A helical minibinder against glutathione transferase

The starting design is an 88-residue, four-helix minibinder that lays its third helix across a mostly helical face of glutathione transferase from Paramuricea clavata. All structures and binding effects here are computed, not measured, and may be mistaken.

Target: MPVYKLIYFKSRGRGEMIRLAFAAAGVKYEDCRLTREEFEELKASGIVPFDQLPILEVDGKILAKSMTICKYVARETGFAPTESFEVAKADMIVDGIDDLTDKGVQVFIEKDEETKELWVNFA

Starting design: MSLFDELEKLIKKIKEALKNGDKEEAARLSRKLMRLVAKNAGSDDPTIRYIALLALALMIAAAEYFDDDDEFDTEEELKILFKFIRRR

Backbone model:
Amino acid sequence: MPVYKLIYFKSRGRGEMIRLAFAAAGVKYEDCRLTREEFEELKASGIVPFDQLPILEVDGKILAKSMTICKYVARETGFAPTESFEVAKADMIVDGIDDLTDKGVQVFIEKDEETKELWVNFA
Amino acid sequence: MSLFDELEKLIKKIKEALKNGDKEEAARLSRKLMRLVAKNAGSDDPTIRYIALLALALMIAAAEYFDDDDEFDTEEELKILFKFIRRR
Repeated sequence: MPVYKLIYFKSRGRGEMIRLAFAAAGVKYEDCRLTREEFEELKASGIVPFDQLPILEVDGKILAKSMTICKYVARETGFAPTESFEVAKADMIVDGIDDLTDKGVQVFIEKDEETKELWVNFA
Repeated sequence: MSLFDELEKLIKKIKEALKNGDKEEAARLSRKLMRLVAKNAGSDDPTIRYIALLALALMIAAAEYFDDDDEFDTEEELKILFKFIRRR
């Protein structure tokens, strides 16, 4: 098994997507949580693609972009479909949902007690 | 109608509602989408399970905007989530 190290902030945010994928697979990883100062130091070292967290370190190699990382982990742990067009169909739907999260999900989560309860129990 | 068709249709309707400024309809449809996704998180179909996992992950990440408690124990939360996935 590769050695996985997730680097993000203390908050759930985009890092939580990746934590969820590891939990679903039952795969061990290091959950490295940075302060803002620590992130600025890491960014200054030049190893952070796009100057954004999260990043995933896999046996010393760096992968960035939260959804890309989550999909990578899902593939590595057998949580993704293997047939190419099935993956593409799934990615199409997920991308469609991702578009919505920029514009309205926070409103829905704030105003739907059933969804908040489901969310809290998953988190 | 397949779950894929239902999801695609809901996404399309939500996008239309947002474009029209109909926030109430967008909220109603988004709650429907979230419930549909959650119902399918335990699916035996790997494509559906993958969609549900990633969709739930996105929704959990978005809730950070509204949840200001960064001290939740992530390991305990993930154990609870894992149980739900296995039960569904």

From helix 3, the binder's Tyr50, Leu54 and Leu58 each reach several target residues. Helix 1 lies along the target's Ile93, Ile97 and Leu100, helix 2 by its Phe108, and helix 4 by its Leu20 and Ala23.

The first mutant carries L7G and Y50H. Binder Leu7 rests on target Ile93, while Tyr50 sits among the target's Ala74, Ala80, Pro81 and Ala90 and hydrogen-bonds to Asp91. If I had to sum up the prediction, it'd be far worse than the start. Gly7 loses its contact, and His50 misses Ala74 and Asp91. Lost packing and a glycine-weakened helix could both contribute.

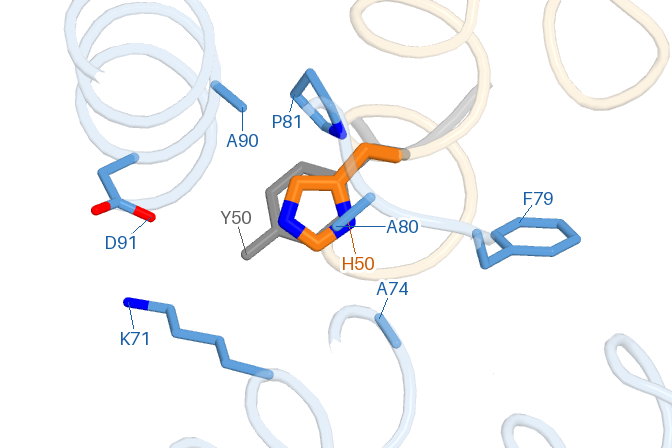
Y50H near target Ala74, Pro81 and Asp91, with the old side chain gray, the new one orange and target residues blue. Here and below, any dashes link polar atoms that lie close in one sampled model; a bond that most other predictions lack is treated as absent in the text.

Next come I14L and A38H, where Ile14 touches target Leu100 and Ala38 grazes target Leu118. This binder is predicted to bind about as strongly as the start. Leu14 keeps its partner and His38 reaches target Phe122, but binder Arg35 loses its salt bridge to target Asp112, perhaps offsetting the new contact. Ties are not carried forward.

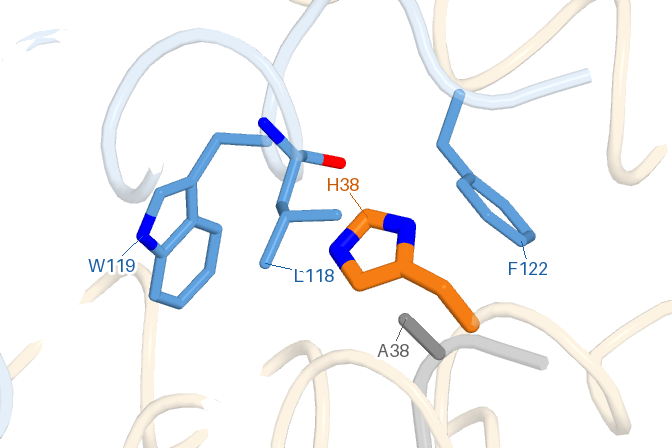
A38H with target Leu118, Trp119 and Phe122.

I51W and L54Q replace an isoleucine lying on target Ala90 and Ile93 and a leucine nestled among target Met67, Cys70, Lys71 and Val94. The modelled interface is likely worse than the starting one. Trp51 keeps both partners, whereas Gln54 keeps only Val94, so I suspect a polar amide suits this greasy pocket poorly.

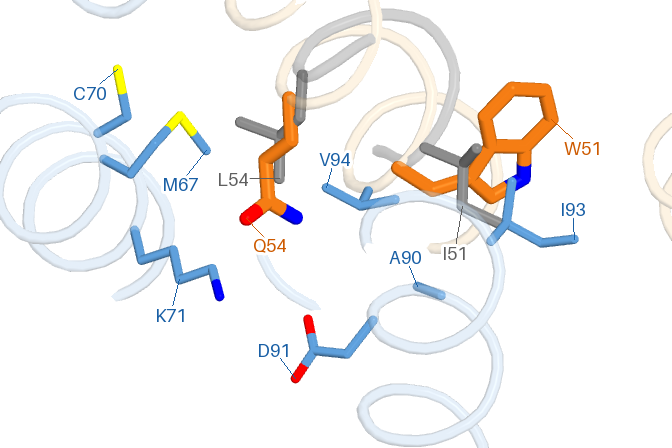
L54Q and I51W with target Met67, Cys70, Ala90 and Val94.

In S30L with T74V, the serine meets target Phe108 and the threonine skims target Glu16, Arg19 and Arg33. Predicted binding resembles that of the start. The binder shifts and neither new residue holds a contact, suggesting that the old ones matter little.

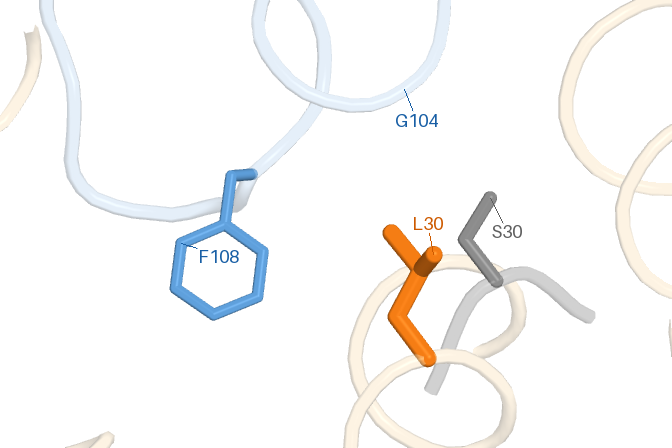
S30L with target Gly104 and Phe108.

A26I and I60F change an alanine with no lasting contact and an isoleucine that brushes target Glu16 and Leu20. The computed call is essentially no change. Ile26 finds target Phe108 and Phe60 settles on Leu20, but binder Arg35 loses both its salt bridges, which may even things out.

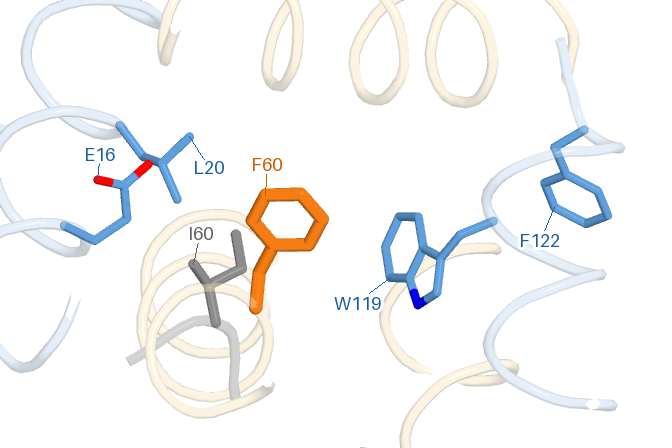
I60F with target Glu16 and Leu20.

E8V alters a glutamate just reaching target Ile93, and its companion L54Y alters the leucine in the target's Met67 pocket. In a word, the prediction is worse than the start. Val8 stays peripheral. Tyr54 hydrogen-bonds to the target's Cys70 backbone and keeps Val94 but gives up Met67 and Lys71; the ring probably fits less well than leucine.

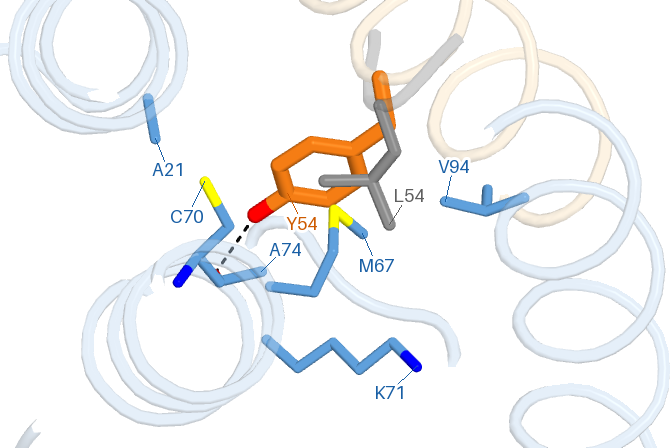
L54Y with target Met67, Cys70, Lys71 and Val94.

With F4D and A63S, the old phenylalanine lies against target Lys89 and Ile93, and the alanine grazes target Ile109. This binder is expected to hold about as well as the start. Asp4 hardly reaches those partners and Ser63 has none, so the aromatic contact seems dispensable.

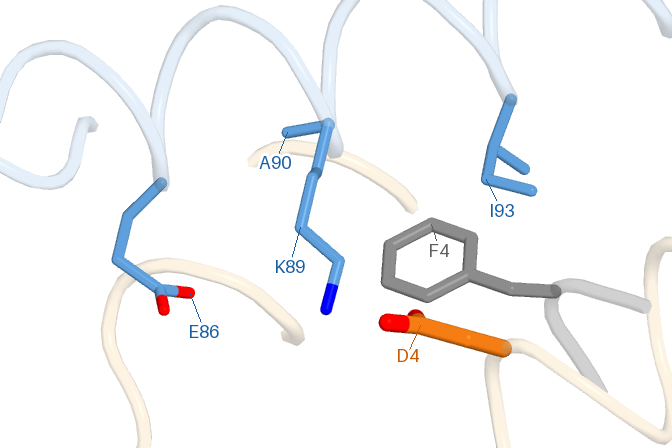
F4D with target Lys89 and Ile93.

R31L and L54D replace an arginine against target Asp112 and, again, the pocket leucine. The modelled interface is likely far worse than the starting one. The binder shifts, Leu31 only brushes Asp112, and Asp54 retains just target Val94. Burying a carboxylate among nonpolar side chains is the probable cost.

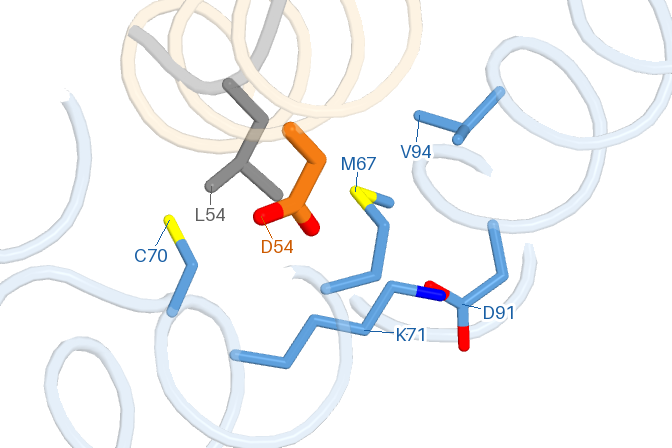
L54D with target Met67, Cys70, Lys71 and Val94.

Y50F removes the hydroxyl that bonds to target Asp91, and A55I enlarges an alanine just within reach of target Ile97. Predicted binding is much like the start's. Phe50 keeps the ring's packing and Ile55 engages Ile97, while in the shifted pose binder Leu54 loses target Met67 and Cys70. The hydrogen bond looks expendable, unless the new packing compensates.

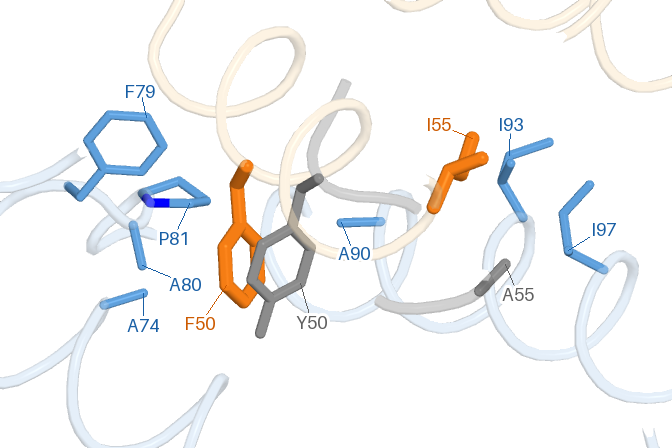
Y50F and A55I with target Ala74, Pro81, Ala90 and Ile97.

I51Y and Y65L change the residue on target Ala90 and Ile93 and the one on target Gln106. The computed call is a loss against the start. Tyr51 keeps only Ala90, Leu65 meets target Gly13 instead, and binder Tyr50 loses its hydrogen bond. Both mutants with an aromatic at binder position 51 fare worse, hinting at limited room.

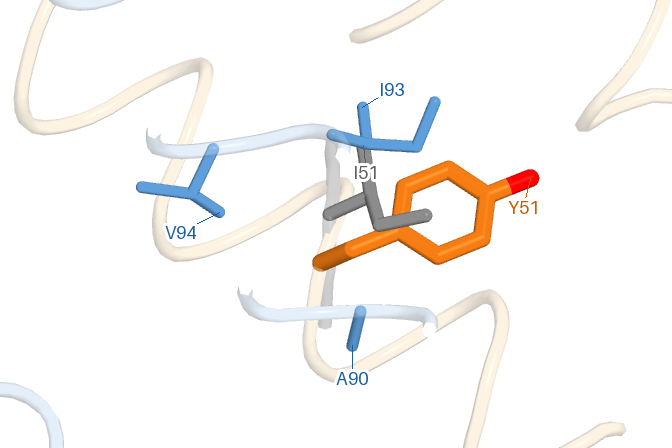
I51Y with target Ala90, Ile93 and Val94.

L54A trims the pocket leucine, while M59R replaces a methionine loosely touching target Ile97, Ile109 and Trp119. My one word for the prediction, against the start, is worse. Arg59 hydrogen-bonds to the target backbone at Phe108 and Glu110, but Ala54 reaches only target Val94, presumably leaving the pocket underfilled.

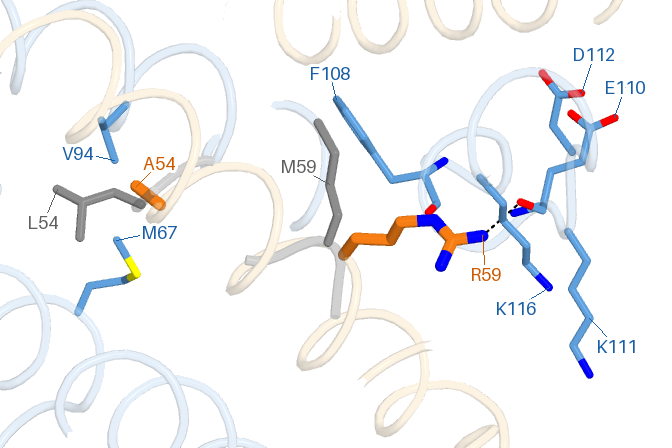
L54A and M59R with target Met67, Val94, Phe108 and Glu110.

In K15R with L81M, the lysine forms a salt bridge with target Asp99 and leans on Leu100, and the leucine touches target Leu20. This binder is predicted to bind more strongly than the start and becomes the best design so far. Arg15 barely reaches the lysine's partners, Met81 meets target Phe122, and binder Leu18 and Lys23 pick up target Phe108. These contacts don't clearly explain the gain.

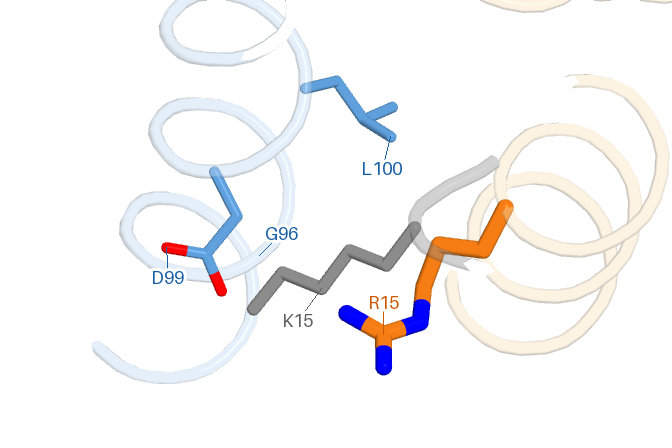
K15R with target Gly96, Asp99 and Leu100.

On that background come L53I and A61F. Leu53 touches target Leu20, Ala21 and Phe79, and Ala61 touches target Met17. The modelled interface is likely better than that of the best design so far, so both substitutions are also carried forward. Ile53 lies on target Ala24 and Phe79, while Phe61 spreads over target Gly13, Arg14 and Met17. The ring plausibly covers surface that alanine leaves open, though either substitution could be responsible.

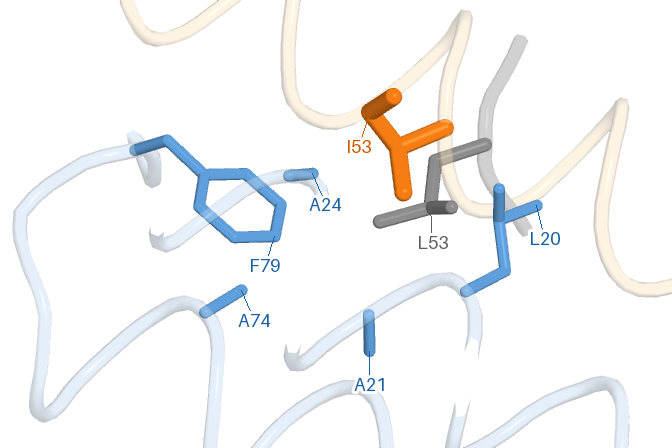
L53I with target Leu20, Ala21, Ala24 and Phe79.

A63L and E71D alter two residues that now have no stable target contact, one in helix 3 and one in a loop. Predicted binding trails that of the best design so far, and the pair is dropped. Neither new residue engages the target. The binder shifts, but the contacts offer no clear cause.

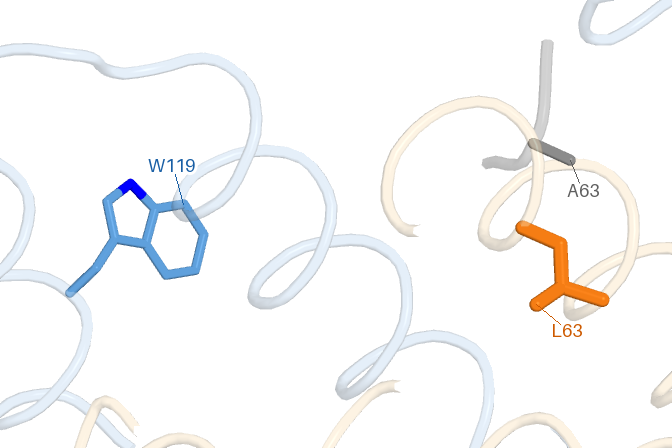
A63L with target Trp119.

R31L returns with A63V, both at positions currently free of the target. The computed call is no real change from the best design so far, which stands. Leu31 meets target Asp112 and Val63 target Glu110, charged partners that probably offer nonpolar groups little. This also points to L54D as the likelier culprit in the earlier R31L mutant.

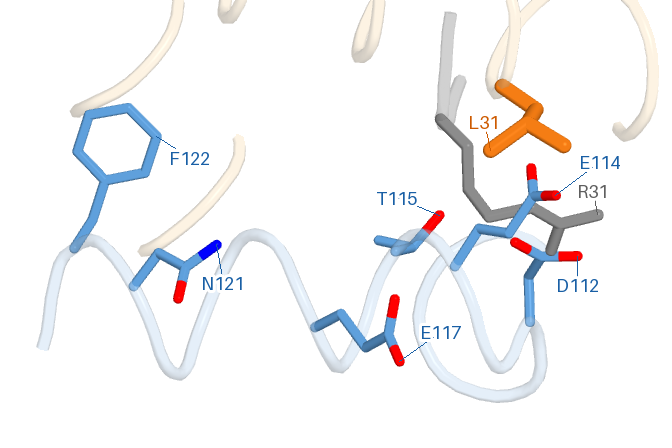
R31L with target Asp112, Glu114 and Thr115.

E24K and L58I change a glutamate with no regular partner and a leucine touching target Met17, Met67, Ile97 and Asp98. In a word, the prediction is neutral against the best design so far. Lys24 stays unengaged and Ile58 loses only Met17, so this site appears to accept either branched shape.

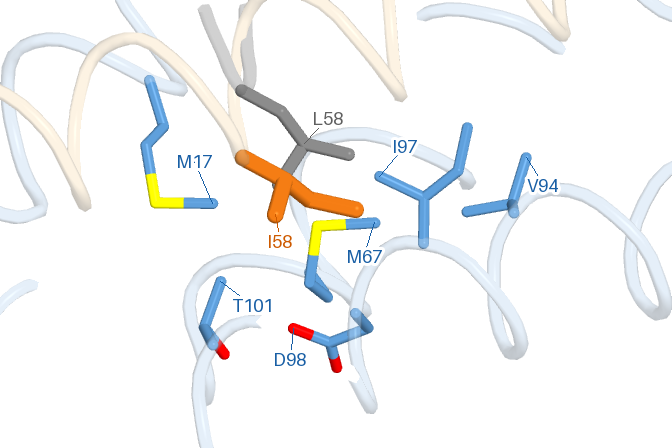
L58I with target Met17, Met67, Ile97 and Asp98.

The best design overall carries K15R, L53I, A61F and L81M. It is predicted to bind better than the start, with a confidently modelled interface.

Final design: MSLFDELEKLIKKIREALKNGDKEEAARLSRKLMRLVAKNAGSDDPTIRYIAILALALMIFAAEYFDDDDEFDTEEELKIMFKFIRRR

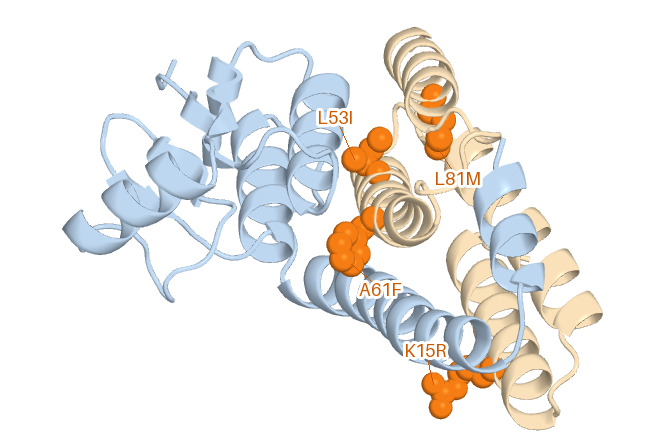
The final complex, with the target pale blue, the binder pale orange and side chains that differ from the start as orange spheres.

The predictions favor a largely nonpolar helix 3 at the heart of the interface. They prefer leucine at binder position 54, among target Met67, Cys70, Lys71 and Val94: every mutant with a smaller, polar, charged or aromatic replacement fares worse, although each carries a second substitution. Binder position 50 takes tyrosine or phenylalanine, position 58 takes leucine or isoleucine, and Ile53 with Phe61 is favored as a pair, as is Arg15 with Met81. On the flanks, binder Ile11 covers target Ile97 and Leu100, and binder Ile85 covers target Leu20 and Ala24.

The same predictions argue against large aromatics at binder position 51, glycine at 7 combined with histidine at 50, leucine at 63 combined with aspartate at 71, and especially aspartate at 54. Extra nonpolar side chains on helix 2 bring no evident predicted benefit.